User: What chemical problem does this site on the von Hippel-Lindau disease tumor suppressor protein from Actinoplanes xinjiangensis pose for a 70-residue minibinder?

Target: MVTVLSAQREKDLRSIETDKRTEIDFVNHRDESVVIYWLDYQGARERYLVLDSGDARQQPTFVGHPWVITTMGGHSLAVVLPADRPAQATIT

Starting binder: MIEIYEIGNRIYFEMDLPKGKALAIMYDPEKDTYTLFLWPRGHPPQPSSVELSREELKEEFLKALEEALQ

Backbone model:
Amino acid sequence: MVTVLSAQREKDLRSIETDKRTEIDFVNHRDESVVIYWLDYQGARERYLVLDSGDARQQPTFVGHPWVITTMGGHSLAVVLPADRPAQATIT
Amino acid sequence: MIEIYEIGNRIYFEMDLPKGKALAIMYDPEKDTYTLFLWPRGHPPQPSSVELSREELKEEFLKALEEALQ
């Protein structure tokens, strides 16, 4: 089960180096496209993909690497933390 | 050298490339599709925009390899 946090948590989060591979299955249940960013080791966003309405993508990642979801207009929707096993993150 | 690992039911084939880059192919047996990842080491794998059939993979793999070696 992934952890979904308030978008306000972004400013306090960054990736940490780990060896534990995992995966997030992003599923976009919104009626608009969303943008998915990785937060790097300094907490800066790196754009990974745009996920259209109704689409899903399995994103390999590491435990301890936060991800930020926004609208196409740049409104932050949530921060997603990977689980230690593959898990779905449903974007609503 | 190719590192092979599984995450869930997906199978990943990952190799190091020059200039601090990595290439991986992920096979999803439920869809019978392949996804290419090309990214700088230290980052999470960065996917291609599309899922590929086996024949499409053959063509896209060569393109990704050429791009990574520039």

Reply: The site, mostly strands, mixes charges with rings. A binder must accommodate the target's oppositely charged R21 and E23, its nonpolar P60, and an aromatic cluster of W38, Y48 and W67 near acidic E46. The starting binder meets it with strands and a long loop. All structures and outcomes here are computed predictions, untested by experiment.

User: Each variant builds on the template, the best design so far. Binder loop residue G42 hydrogen-bonds through its backbone to target Y41. Which way, if any, would G42->D move predicted binding?

Reply: Sharply downward, with no reliable placement on the target. Glycine may allow a backbone shape that aspartate resists.

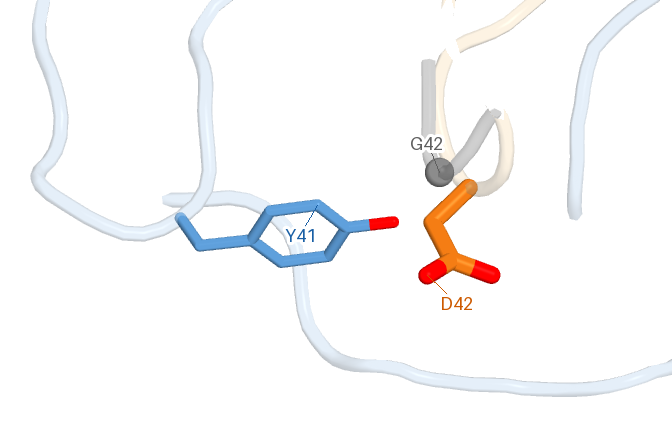
G42->D beside target Y41, with the old side chain gray, the new one orange and target residues blue. Each close-up shows one of several predicted models, with close polar atoms joined by dashes; the discussion ignores those that don't recur across predictions.

User: Binder F37 touches target P60. Binder P44 nestles among target W38, Y48, T61 and W67, with a backbone hydrogen bond to Y48. Do F37->V and P44->D tighten or loosen the modelled complex?

Reply: They loosen it greatly, leaving its arrangement uncertain. Burying a carboxylate among aromatics is probably costly, though the smaller valine could also contribute.

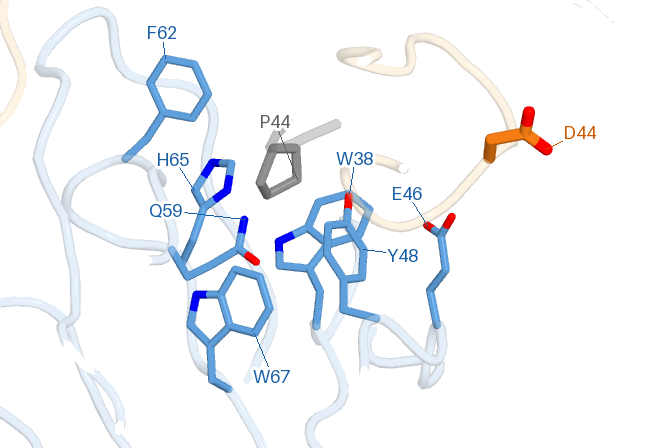
P44->D, laid onto the template's pose, with target W38, Y48 and W67.

User: On the binder's second strand, Y12 hydrogen-bonds to target E23 and rests against P60. Determine whether predicted binding rises after Y12->N.

Reply: No, it falls, and no dependable pose emerges. Asparagine can hydrogen-bond, but probably lacks the reach and ring surface to serve both partners.

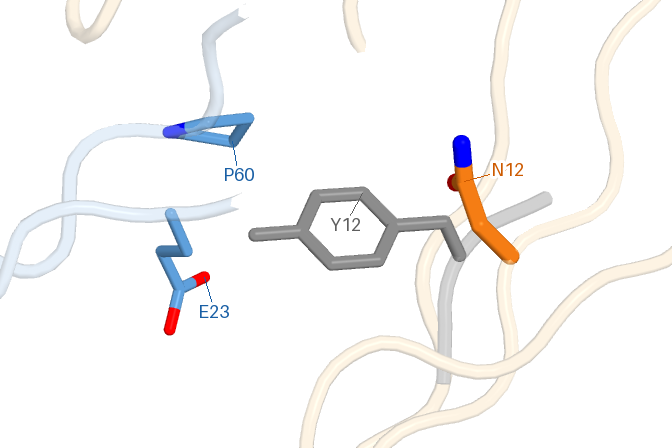
Y12->N with target E23 and P60.

User: Binder Y5 lies against target R21, while binder R10 forms a salt bridge with target E23 and touches Q58. Where would Y5->Q with R10->E send predicted binding?

Reply: Far downward, without a trustworthy pose. Glutamate likely repels E23, and glutamine offers R21 no aromatic face, but their effects cannot be separated.

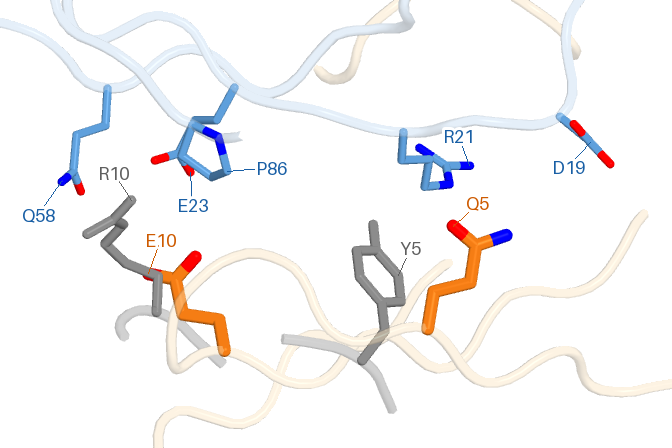
Y5->Q and R10->E with target R21, E23 and Q58.

User: Binder P44 sits in the aromatic cluster, and binder Q46 touches target Y48. Is the modelled complex tighter or looser with P44->A and Q46->E?

Reply: Looser, and the binder has no clear placement. Alanine would fill less of the cluster, and the added acid may sit poorly near target E46.

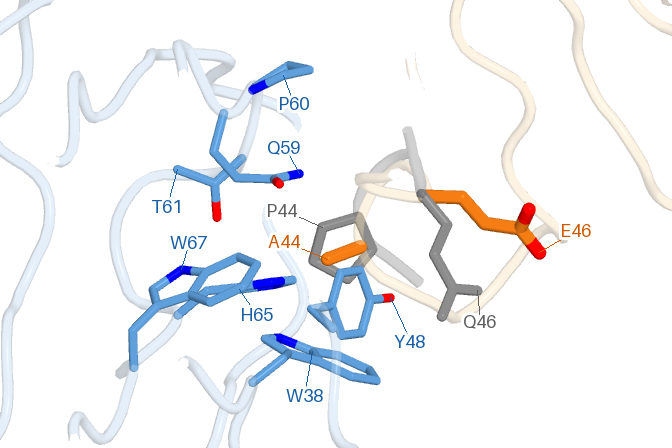
P44->A and Q46->E with target W38, Y48 and W67.

User: Binder Y12 and P45 both touch target P60, and P45's backbone hydrogen-bonds to target Q59. Does predicted binding rise after Y12->R and P45->E?

Reply: No, it falls steeply, and the pose is unresolved. Two rings around P60 become flexible, charged chains, which probably cover it poorly.

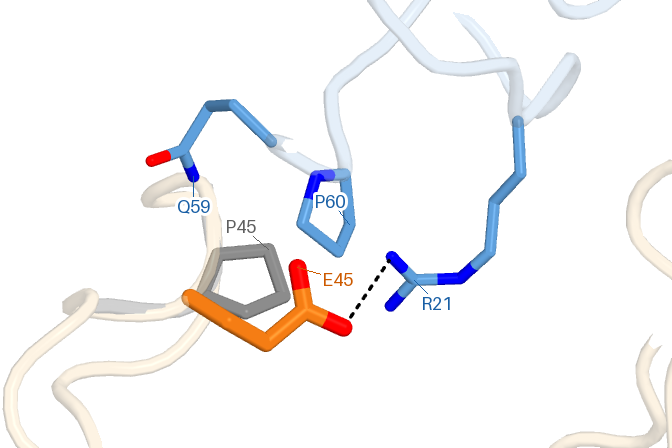
P45->E with target R21, Q59 and P60.

User: Binder R10 pairs with target E23. In what direction would R10->M alone move predicted binding?

Reply: Steeply downward, with no convincing pose. Methionine keeps a long chain but has no charge or hydrogen-bond donor, suggesting that E23 needs a polar partner here.

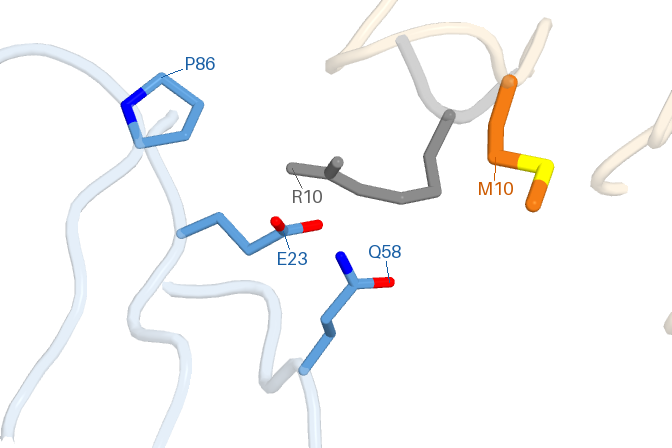
R10->M with target E23, Q58 and P86.

User: Binder loop residue H43 touches target W38 and hydrogen-bonds to target E46. Does H43->K tighten or loosen the modelled complex?

Reply: It tightens it greatly, and this variant becomes the template. Lysine lies along W38 and E46 and forms a salt bridge with the latter. Binder P44, P47 and E51 gain contacts with target H65, L49 and R57, respectively. Replacing the bulky ring may let the loop settle better, so charge need not be the explanation.

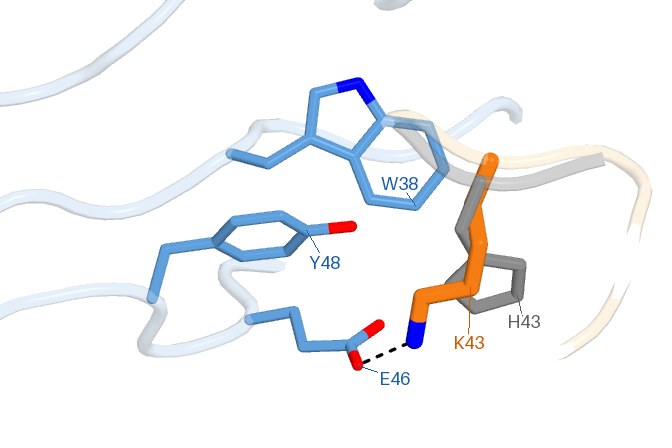
H43->K with target W38, E46 and Y48.

User: In the binder's loops, G8 grazes target P86 and P47 touches target L49. Determine whether predicted binding rises after G8->I and P47->S.

Reply: No, it falls a long way. Isoleucine meets P86 and serine hydrogen-bonds to target R57, but binder P44 loses target H65, and binder R41 approaches the like charge of target R21. Replacing a glycine and a proline may disturb both loops.

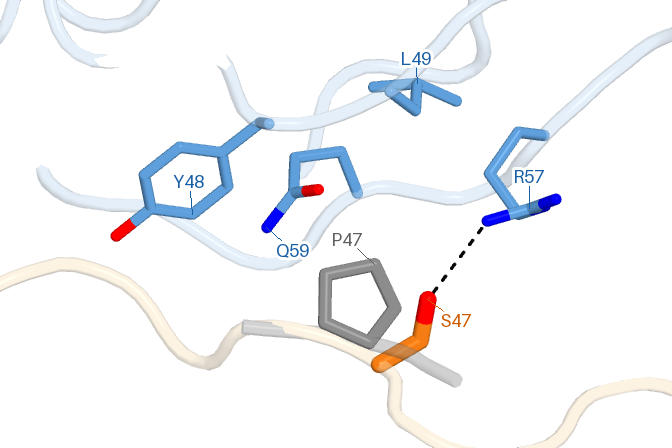
P47->S with target Y48, L49, R57 and Q59.

User: Binder P45 contacts target Q59 and P60. Which way would P45->R alone move predicted binding?

Reply: Strongly downward, and the binder finds no settled position. Proline restricts the backbone, and probably holds this stretch in a shape that fits the target.

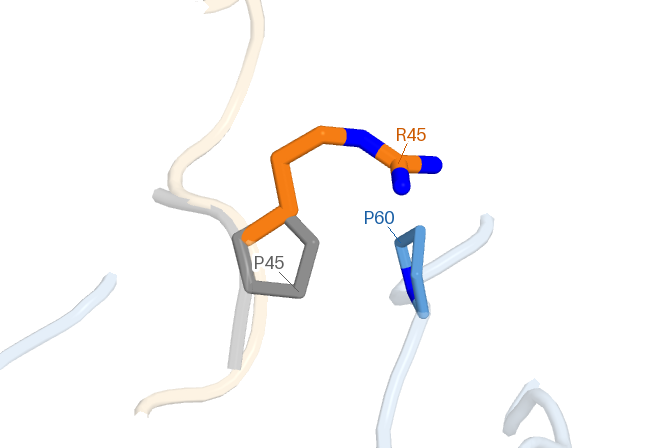
P45->R with target P60.

User: Binder Y12 spans target E23 and P60, and binder P44 occupies the aromatic cluster. Do Y12->V and P44->V tighten or loosen the modelled complex?

Reply: They loosen it. Binder V44 keeps the backbone bond and most neighbors, trading target H65 for F62, whereas V12 makes no lasting contact. Losing tyrosine is a plausible cause, consistent with Y12->N, though either swap could matter.

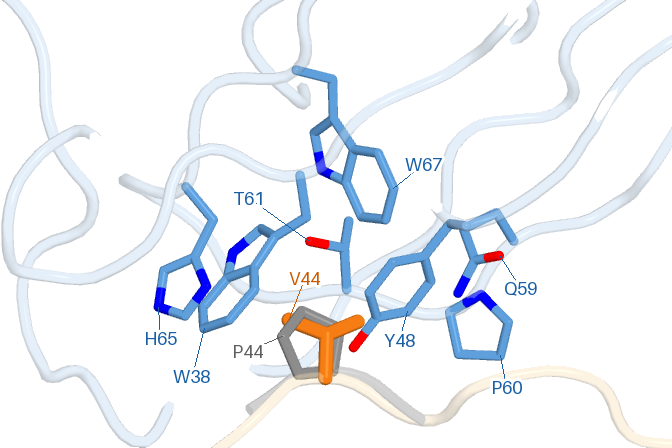
P44->V with target W38, Y48, H65 and W67.

User: Binder strand residue D28 only brushes target Q58, while binder P45 meets target Q59 and P60. Does predicted binding rise with D28->S and P45->M?

Reply: No, it drops sharply. Serine has no persistent contact, and methionine keeps both of proline's. Elsewhere, binder I7 loses target T22 and P86, and binder R10 loses target Q58. Lost proline stiffness could shift the binder, but D28->S may share the blame.

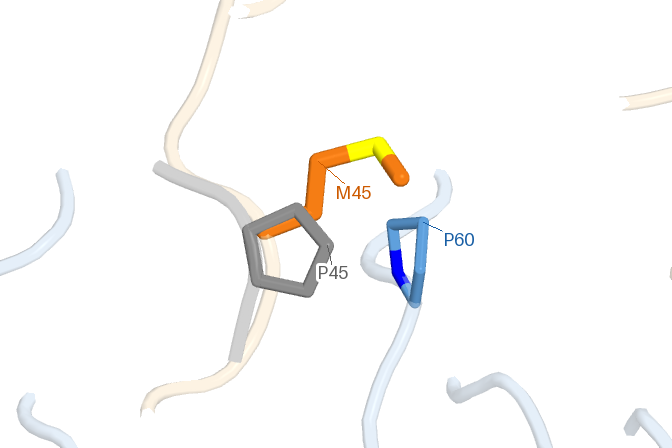
P45->M with target P60.

User: Binder Q46 touches target Y48 and, in this template, hydrogen-bonds to target E46. Binder V50 skims target R57. Where would Q46->F and V50->H move predicted binding?

Reply: Upward, and both swaps join the template. Phenylalanine lies against Y48, while histidine makes no regular target contact. The hydrogen bond to E46 goes, as do contacts from binder S48 and E51 to R57. Aromatic contact with Y48 may outweigh those losses, but neither swap is tried alone.

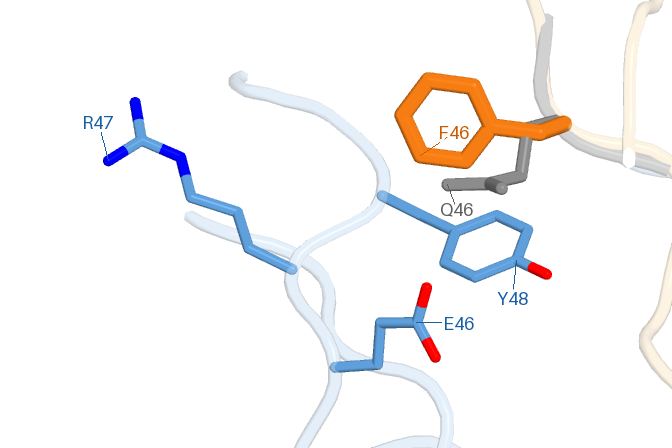
Q46->F with target E46, R47 and Y48.

User: Binder strand residue M26 lightly contacts target E23 and Q58, and binder P44 sits among the aromatics. Do M26->R and P44->F tighten or loosen the modelled complex?

Reply: They loosen it considerably. Arginine gains a salt bridge with E23 and a hydrogen bond to Q58's backbone. Phenylalanine touches target W38, F62 and H65 but loses Y48, T61 and W67, while binder G42 and K43 lose contacts too. The large ring may pry the loop away, although arginine could also be disruptive.

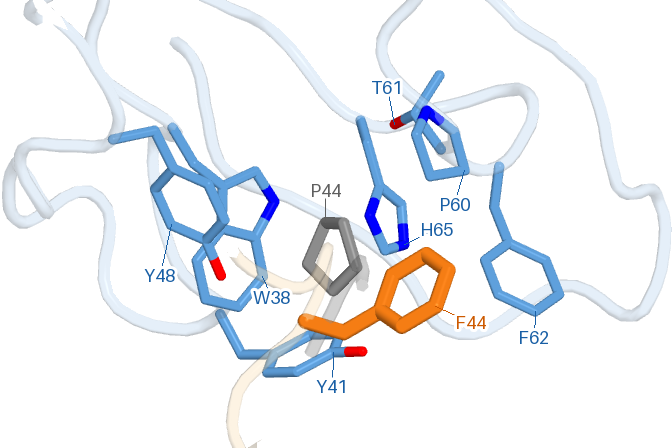
P44->F with target W38, Y48, F62 and H65.

User: Binder P47 now rests against target Y48. Determine whether predicted binding rises after P47->L.

Reply: No, it falls. Leucine contacts target R57 instead, and binder S49 loses its backbone hydrogen bond to that residue. Proline probably helps keep this end of the loop aligned.

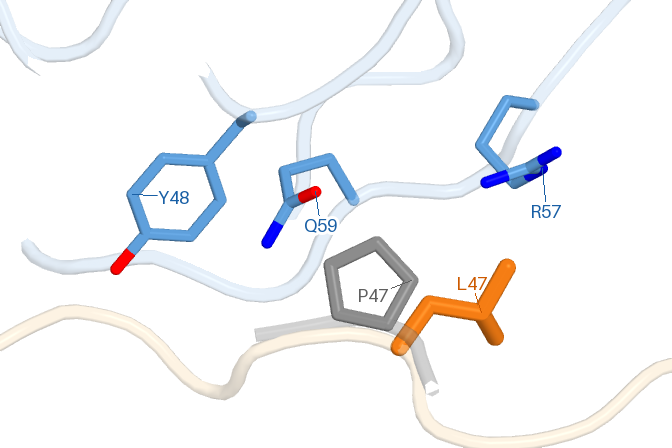
P47->L with target Y48, R57 and Q59.

User: Binder R10 still pairs with target E23 and touches Q58. In what direction would R10->Y move predicted binding?

Reply: Downward. Tyrosine touches both residues but cannot form the salt bridge, and binder S49's bond to target R57 disappears. Together with R10->M, this suggests that positive charge matters here beyond filling space.

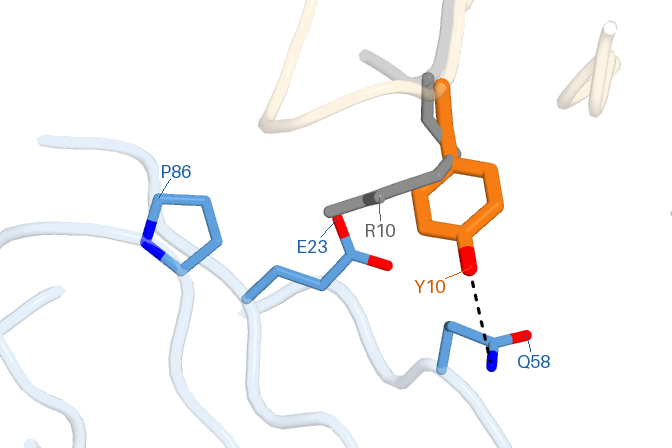
R10->Y with target E23, Q58 and P86.

User: Binder K43 lies along target W38 and forms a salt bridge with target E46. Does K43->N tighten or loosen the modelled complex?

Reply: Neither; it is about unchanged, and the template keeps lysine. Asparagine retains W38 without the salt bridge, while binder P47 regains target L49 and binder S48 regains its backbone bond to target R57. The charge seems dispensable, or those contacts compensate.

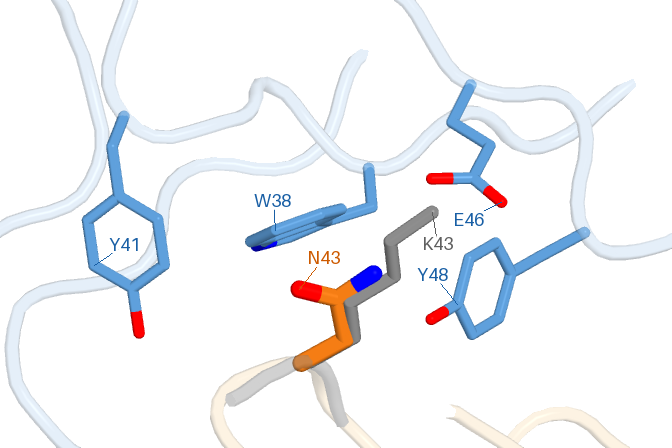
K43->N with target W38, Y41, E46 and Y48.

User: Binder M26 has only glancing contact with target E23 and Q58. Does predicted binding rise after M26->I?

Reply: No, it falls sharply. Isoleucine just grazes target P60, while binder P44, P47 and S49 lose contacts with target H65, Y48 and R57, respectively. Its own contacts hardly explain so large a drop; the branched side chain may upset the binder's internal packing.

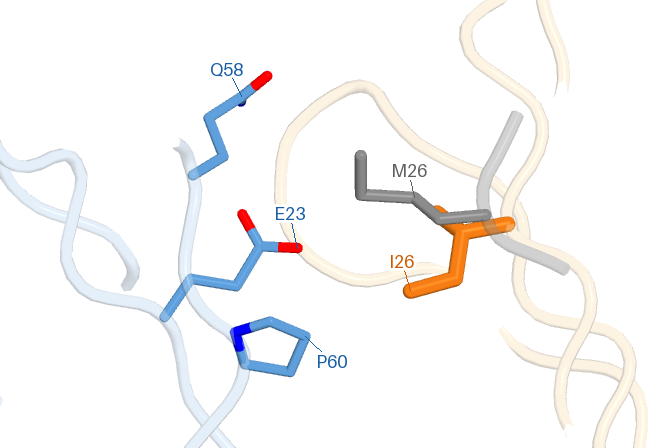
M26->I with target E23, Q58 and P60.

User: Which design is best overall?

Reply: The template carrying H43->K, Q46->F and V50->H. It is predicted to bind far better than the start, with a confidently modelled interface.

Final binder: MIEIYEIGNRIYFEMDLPKGKALAIMYDPEKDTYTLFLWPRGKPPFPSSHELSREELKEEFLKALEEALQ

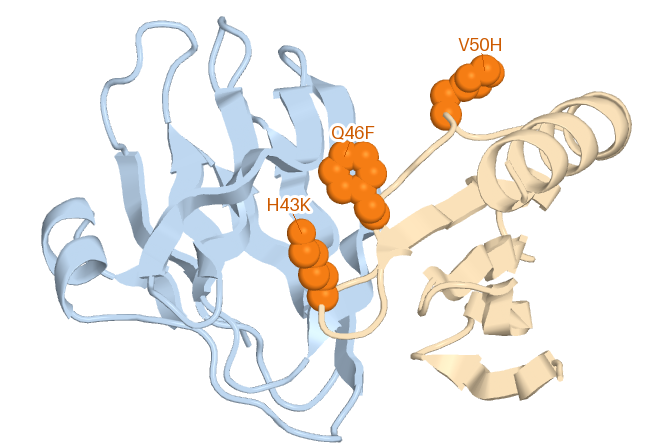
The final complex, with the target pale blue, the binder pale orange and side chains that differ from the start as orange spheres.

User: What does this target want from a binder?

Reply: On the binder's strands, the predictions favor positively charged R10 facing target E23, and Y12 reaching both E23 and P60. Binder E3, Y5 and I7 also meet target R21, and binder F37 touches P60, though their individual value is untested.

In the binder's loop, they favor glycine at 42, lysine or asparagine at 43 against target W38, and prolines at 45 and 47. Compact, nonpolar P44 in the aromatic cluster and aromatic F46 against target Y48 also look favorable, though that evidence comes from paired swaps.

The predictions argue against removing the charge at binder position 10, shrinking 12, replacing the loop's glycine or prolines, and probably putting an acid or large ring at 44. They also favor keeping binder M26, despite its faint contact with the target.